A binder for this site on an ABC transporter ATP-binding protein had to reconcile two kinds of chemistry, because aromatic and aliphatic side chains lay among charged ones across the target's helices, strands and loops. All structures and outcomes described here were computed, and however reasonable they appear, none was measured.

The target sequence, possibly a single domain of the protein, was: MTDILTVKDLGMKFEDKVIFKDLNFTLSKGSMTALLGANGTGKTTLIRILMGMLQPTTGSFKFAPDTKVGYVPQFRNLDADYPLSIRAFVELNTPLFKNARVKARVNQILKETHLLDIQNTRMGEASGGQKQRAYLAQALLDKPDFIILDEATASLDPVAKEELMSLIKHLNEKHAMTVLFTTHDIPLAKKYMKDYLLFKDKGLVAGKIKDLTEEVGEE

The starting design, a 66-residue minibinder, was: MTADEVEYLAVQARVVAAFMAELAKQGRPFTEKDAEHMADFIDLHLMQVRFRIRQRRQRRERRRRR

Structure prediction before any mutation:
């Protein structure tokens, strides 16, 4: 079993406010892990540390060598007059001068994310689910080994949530992509994830998703 | 200018080029709202750029220790 991420004695505080302390966990390559906890318990802070945007107060973390990390943010509603098409939006994560190989990669990713047939639709006119799949498509262009879904299903309707998570499961099964999904949607996590990390008492508790009780989600 | 700084500029250049190309196809002028959309996109993708920069810095530090 090969670890893609190891976190050791990780702590974070802002001035005198402790966000978390003594976090210890590992993620295996190809795992699907839910990061759970109420808002304000440290989920976003941990993600920012892992992405290198915030230095931890104590402790350390290490990705396996040459790990490529993709990031899918929480859905953002774009104005109807947003000018970029779905394809143009996805292509923002490609080189300025695009050769045939890059264009073929964009086509492949648009097909995998079910956007190819609507690639000329403007982002402002796309559904919330289509917008979120466009953010996912953009992240996939870098061929990540590990993808972070940062509340990526929040504010999506139930059908759109299922569509996105089914696509994530497909990527995990077909490409062995490692998934870390931050959410407070417990039923969705139980349906699609295999492991959990739960923020509790400024620390983390780890377990298998099958052992997760309903009481966790009601705090 | 470092390679990392060039990458930050490249993201901005790609965003500007994409918006201008699309607006030209629509035949409409650039607006303050378009500027806001470009700024929002740049902010959204800064995390990915910073992660790549950090990975390159760590590789350079390993080489210097050898």
């Amino acid at each position: 079993m090969t670890d893609i991420l190891t976190v050791k004695d990780l702590g974070m505080k802002f001035e005198d406010k402790v966000i978390f302390k003594d976090l210890n966990f590992t993620l295996s390559k190809g795992s699907m892990t839910a990061l759970l906890g109420a808002n304000g318990t440290g989920k976003t802070t941990l993600i920012r540390i892992l992405m290198g945007m915030l230095q931890p107060t104590t402790g350390s973390f290490k990705f396996a060598p040459d790990t490529k990390v993709g990031y899918v943010p929480q859905f953002r509603n774009l104005d109807a007059d947003y000018p970029l098409s779905i394809r143009a939006f996805v292509e923002l994560n490609t080189p300025l001068f695009k050769n045939a190989r890059v264009k073929a990669r964009v086509n492949q990713i648009l097909k995998e994310t079910h956007l190819l047939d609507i690639q000329n639709t403007r982002m402002g006119e796309a559904s919330g689910g289509q917008k979120q799949r466009a953010y996912l498509a953009q992240a996939l262009l870098d061929k990540p080994d590990f993808i972070i879904l940062d509340e990526a299903t929040a504010s999506l309707d139930p059908v759109a949530k299922e569509e996105l998570m089914s696509l994530i499961k497909h990527l995990n099964e077909k490409h062995a992509m490692t998934v870390l999904f931050t959410t407070h949607d417990i039923p969705l996590a139980k349906k699609y994830m295999k492991d959990y990390l739960l923020f509790k008492d400024k620390g983390l508790v780890a377990g298998k998703i099958k052992d997760l009780t309903e009481e966790v989600g009601e705090e | 200018m470092t390679a990392d700084e060039v990458e930050y500029l490249a993201v901005q250049a790609r965003v500007v080029a994409a918006f201008m190309a699309e607006l030209a196809k629509q035949g409409r002028p650039f607006t303050e709202k378009d500027a806001e959309h470009m700024a929002d996109f740049i902010d959204l993708h800064l995390m990915q750029v910073r992660f790549r920069i950090r990975q390159r810095r760590q590789r350079r530090e390993r080489r210097r220790r050898r």

The first candidate combined L23F in binder helix 1 with R50E in helix 2, and it performed on a par with the starting design in silico. Phe23 rested on target Pro83 as leucine had, and Glu50 kept arginine's contact with target Met53. With both partners unchanged, the swaps offered little that was new, and the starting sequence remained the working design.

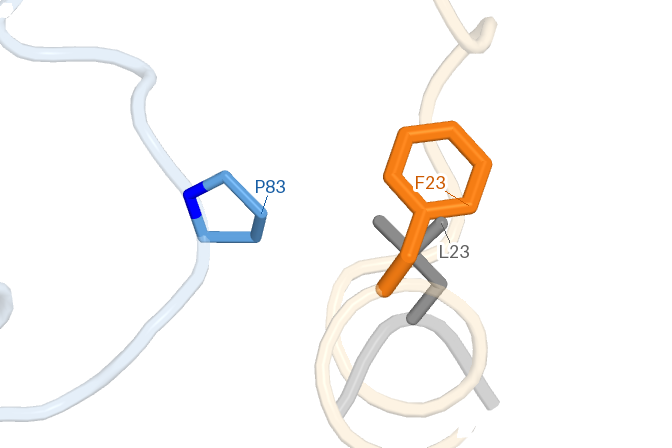
The L23F swap beside target Pro83, with the old side chain in gray, the new one in orange and the target residue in blue. Here and below, any dashes link polar atoms that lie close in one sampled model; the description keeps to bonds found in a majority of the models.

R59K, toward the end of helix 2, made no appreciable difference. Lysine preserved arginine's salt bridge to target Asp66, suggesting that either cation served there. Arg59 was kept.

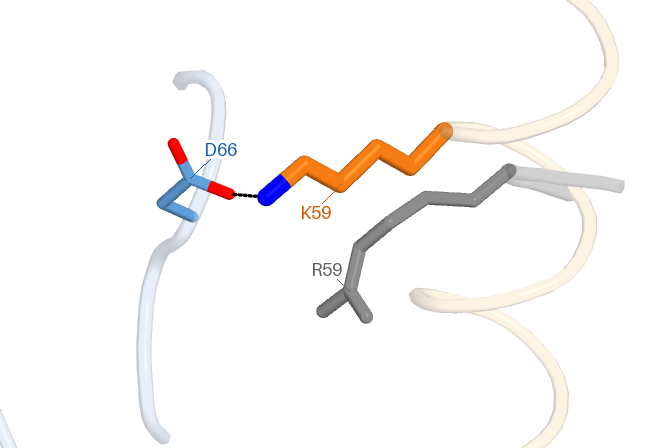
The R59K swap beside target Asp66.

With H37Y in helix 2, the candidate outperformed the working design by a wide margin in silico. Histidine had packed only against target Tyr82, whereas tyrosine lay against Asn77, Asp81, Tyr82 and Pro83 and hydrogen-bonded to Asp81. A longer ring with a polar tip probably suited this loop's mixture of acidic and nonpolar groups. Although binder His45 lost its contact with target Gln138, the swap was carried forward.

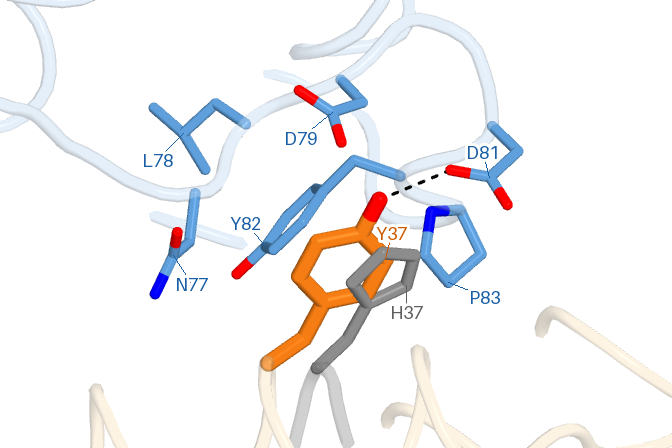
The H37Y swap among target Asn77, Asp81, Tyr82 and Pro83.

The helix 1 swap E22I left performance essentially unchanged. Glutamate had packed against target Pro83 and Leu84, which the branched isoleucine only grazed. The added hydrophobicity thus brought no closer fit, and Glu22 stayed.

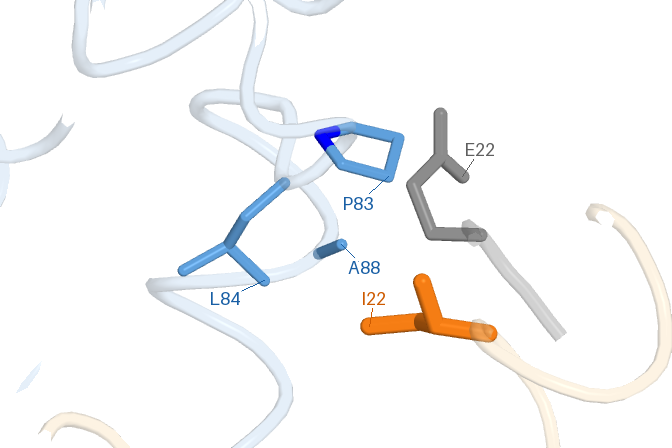
The E22I swap near target Pro83, Leu84 and Ala88.

F19V, also in helix 1, outperformed the working design in silico and was adopted. Phenylalanine had contacted target Tyr82, Pro83 and Leu84, while valine scarcely reached Tyr82 and Leu92, so its own contacts did not explain the gain. The smaller residue may have let the binder settle differently, since binder Asp34 now met target Tyr82 and binder Glu36 formed a salt bridge with target Arg76.

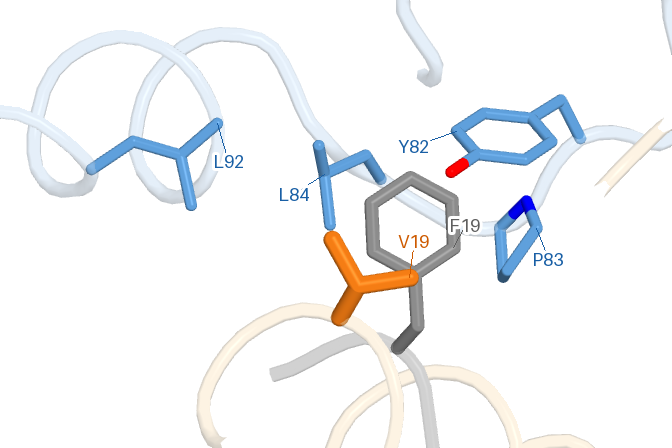
The F19V swap near target Tyr82, Pro83, Leu84 and Leu92.

The candidate carrying L44F, midway along helix 2, underperformed severely in silico. Leucine had fitted against target Tyr71, Pro73 and Tyr135, and phenylalanine retained only the latter two. The binder's Glu36 salt bridge also disappeared. A rigid, bulkier ring was probably a poor shape for this nonpolar patch, and Leu44 was retained.

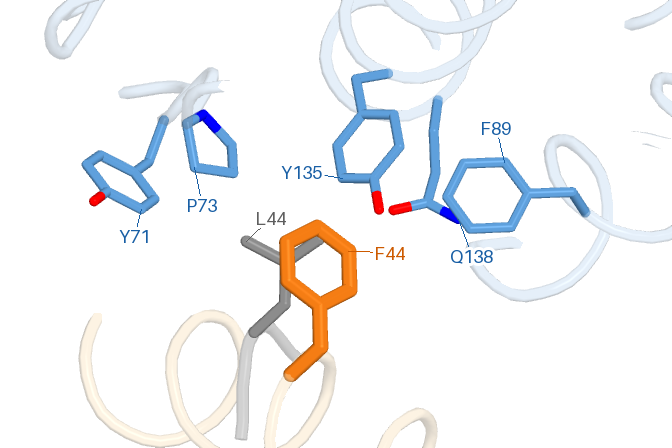
The L44F swap among target Tyr71, Pro73 and Tyr135.

D40E in helix 2 roughly matched the working design. Both acids formed a salt bridge with target Arg76, and the longer glutamate also lay against that residue, to no evident benefit. The swap was set aside.

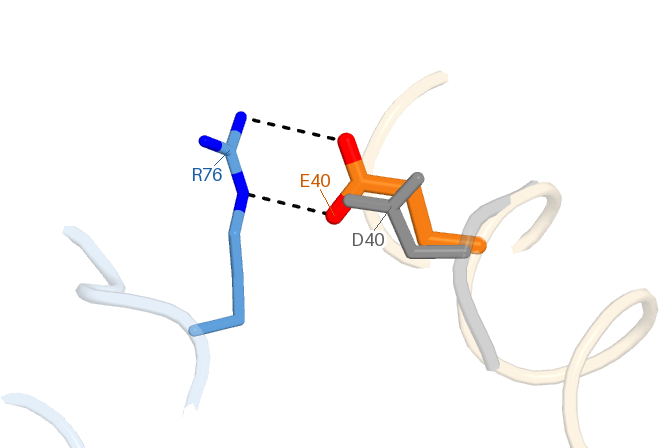
The D40E swap beside target Arg76.

Farther along helix 2, F51H underperformed in silico. Phenylalanine had nestled against target Met51, Phe63 and Val69. Histidine kept the last two and hydrogen-bonded to the backbone of target Thr67, but it lost the methionine. The new bond apparently did not compensate for placing a smaller, polar ring in a hydrophobic cluster, and the binder kept Phe51.

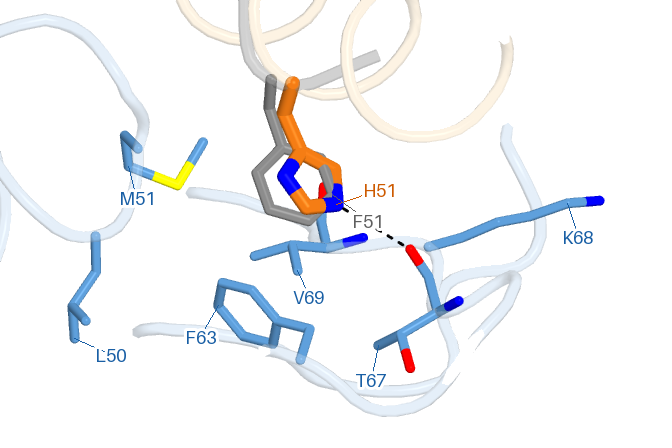
The F51H swap among target Met51, Phe63, Thr67 and Val69.

V19Q in helix 1 greatly underperformed the working design in silico and was discarded. Valine had lightly brushed target Tyr82 and Leu92, but the glutamine candidate could not be placed reliably on the target, leaving no contacts to compare. One possible cause was the cost of withdrawing an amide from water into largely nonpolar surroundings.

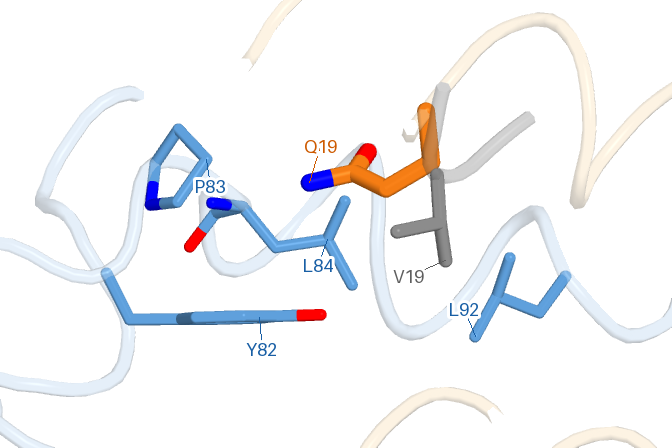
The V19Q candidate overlaid on the earlier design's pose, near target Tyr82, Pro83, Leu84 and Leu92.

At the same position, V19E also underperformed by a large margin in silico. Again no trustworthy binding arrangement emerged, so any explanation was tentative. A carboxylate would be expected to fare poorly beside the target leucines near which valine had sat. Val19 remained in the working design.

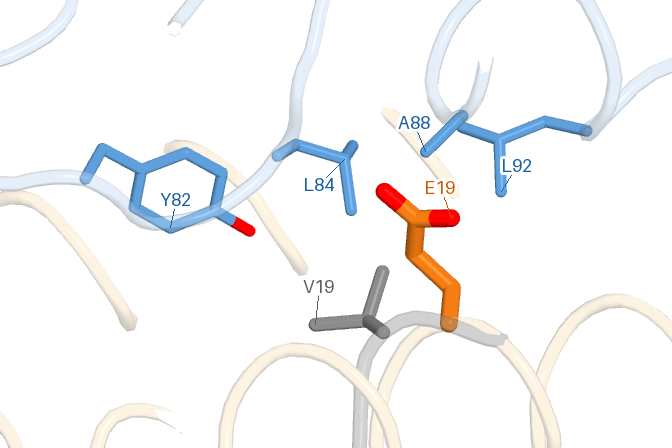
The V19E candidate overlaid on the earlier design's pose, near target Tyr82, Leu84, Ala88 and Leu92.

F41D in helix 2 outperformed the working design in silico and was carried forward. Phenylalanine had packed against target Leu78, Tyr82, Leu84, Phe89 and Leu92, whereas aspartate touched Leu92 and hydrogen-bonded to Tyr82. Hydrogen bonds also appeared from binder Gln26 and Arg28 to the target backbone at Pro83 and Asp81, respectively, and from binder Tyr37 to target Asp81. Removing the ring may have allowed a better polar fit to this loop, offsetting the loss of hydrophobic contact and of the binder's Glu36 salt bridge.

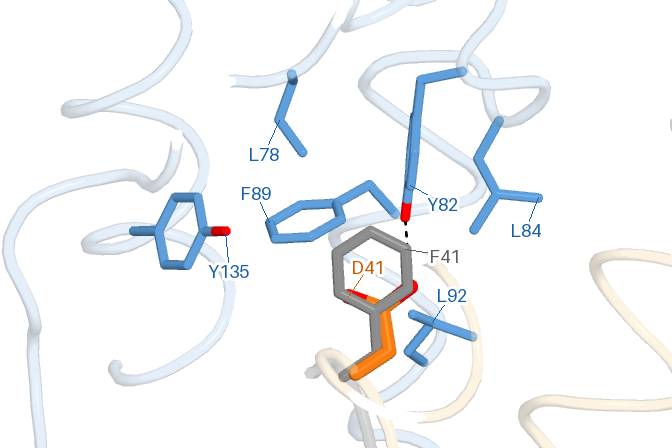
The F41D swap among target Leu78, Tyr82, Leu84, Phe89 and Leu92.

Together, V19Y in helix 1 and Q48R in helix 2 outperformed the working design in silico, and both were adopted. Val19 had by then rested on target Leu84, and tyrosine added contact with Pro83 and a hydrogen bond to Tyr82. Gln48 had hardly reached target Tyr71 and Asp142, whereas arginine hydrogen-bonded to the Tyr71 backbone and to Gln138 and formed a salt bridge with Asp142. Either swap could have contributed, and their effects were not separated.

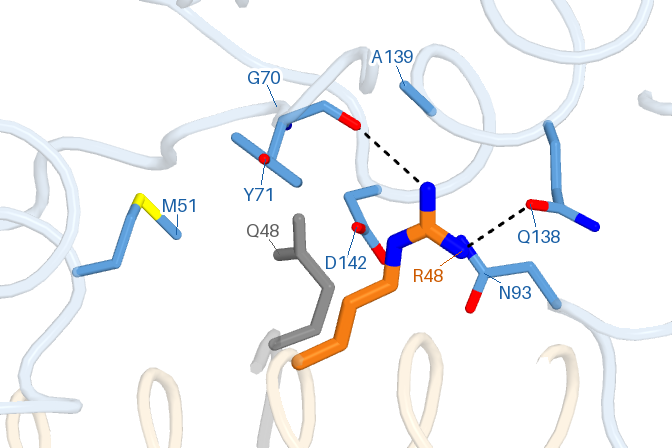
The Q48R swap among target Tyr71, Gln138 and Asp142.

The charge reversal R59D in helix 2 proved about neutral. It replaced the salt bridge to target Asp66 with a close approach of like charges, but aspartate also contacted target Pro65 and hydrogen-bonded to the Asp66 backbone. These effects may have cancelled, or the bridge may have mattered little. Arg59 stayed.

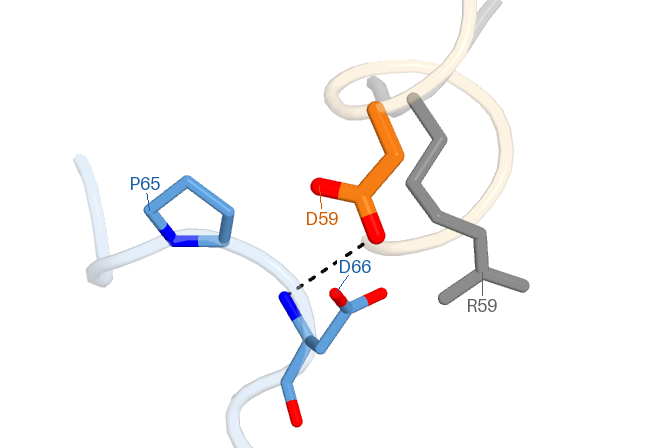
The R59D swap beside target Pro65 and Asp66.

R62K, near the binder's C-terminus, neither outperformed nor underperformed appreciably in silico. Arginine had hydrogen-bonded to the backbone of target Phe63 and lain against Pro65, while lysine merely skimmed Pro65. These peripheral contacts appeared dispensable, and the working design was left as it was.

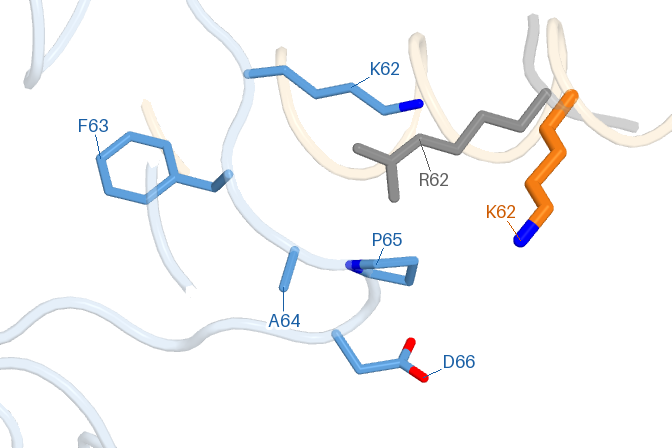
The R62K swap near target Phe63 and Pro65.

A candidate pairing Q26E in helix 1 with L44I in helix 2 underperformed in silico and was dropped. Glu26 exchanged a hydrogen bond to the backbone of target Pro83 for a salt bridge with target Arg122. Ile44 made only glancing contact with target Pro73, Tyr135 and Gln138, in place of leucine's packing on Tyr71, Pro73 and Tyr135. The looser fit of the β-branched residue was a plausible cause, but neither swap was tested alone.

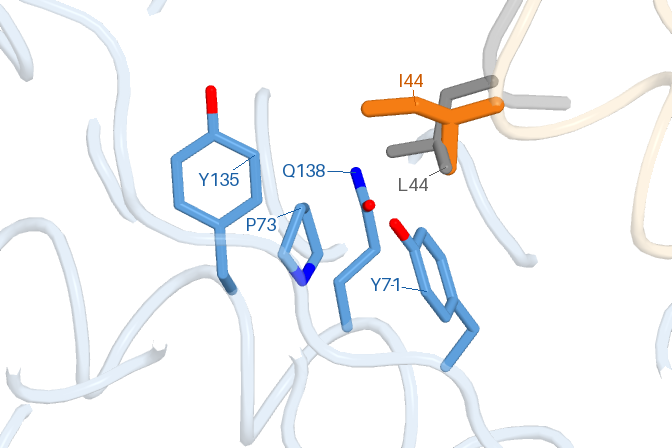
The L44I swap among target Tyr71, Pro73, Tyr135 and Gln138.

R48Y in helix 2 came out level with the working design and was not retained. Tyrosine kept the hydrogen bond to the backbone of target Tyr71 and packed against Gly70 and Tyr71, while giving up the links to Gln138 and Asp142. A positive charge therefore seemed unnecessary here, perhaps because ring packing could stand in for the lost polar contacts.

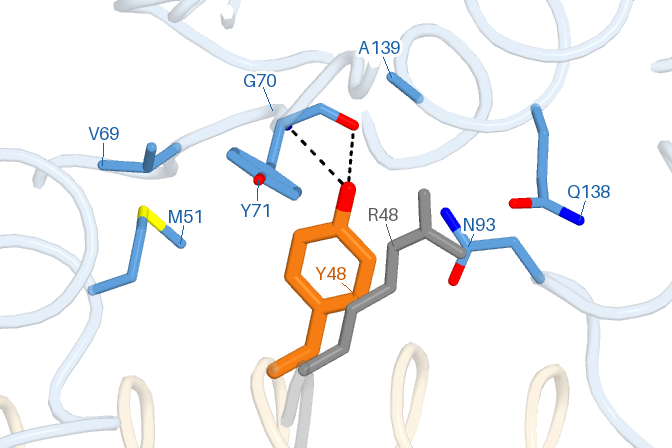
The R48Y swap near target Gly70, Tyr71 and Gln138.

The best design overall carried Tyr19, Tyr37, Asp41 and Arg48 in place of the starting residues. It far outperformed the starting design in silico, with a confidently predicted interface.

Its sequence was: MTADEVEYLAVQARVVAAYMAELAKQGRPFTEKDAEYMADDIDLHLMRVRFRIRQRRQRRERRRRR

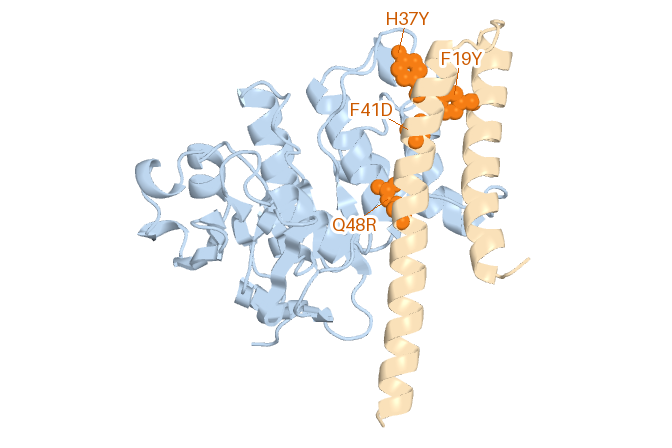
The whole final complex, with the target in pale blue, the binder in pale orange and the side chains that differ from the start as orange spheres.

Taken together, the predictions favored a binder that met the target loop around Asp81, Tyr82 and Pro83 with both packing and hydrogen bonds. Tyrosine at binder position 37 gave the clearest single gain, and a small hydrogen-bonding aspartate was preferred to phenylalanine at position 41. Binder position 19 accommodated valine or, alongside Asp41 and Arg48, tyrosine. Along helix 2, the predictions favored leucine at position 44 against target Tyr71, Pro73 and Tyr135, and a nonpolar ring at position 51 against target Met51, Phe63 and Val69. Binder position 48 was served about equally by arginine or tyrosine, both long enough to hydrogen-bond to the target backbone, while positions 22, 40, 59 and 62 tolerated the swaps tried. The changes to avoid, according to the predictions, were glutamine or glutamate at binder position 19, phenylalanine and possibly isoleucine at 44, and histidine at 51.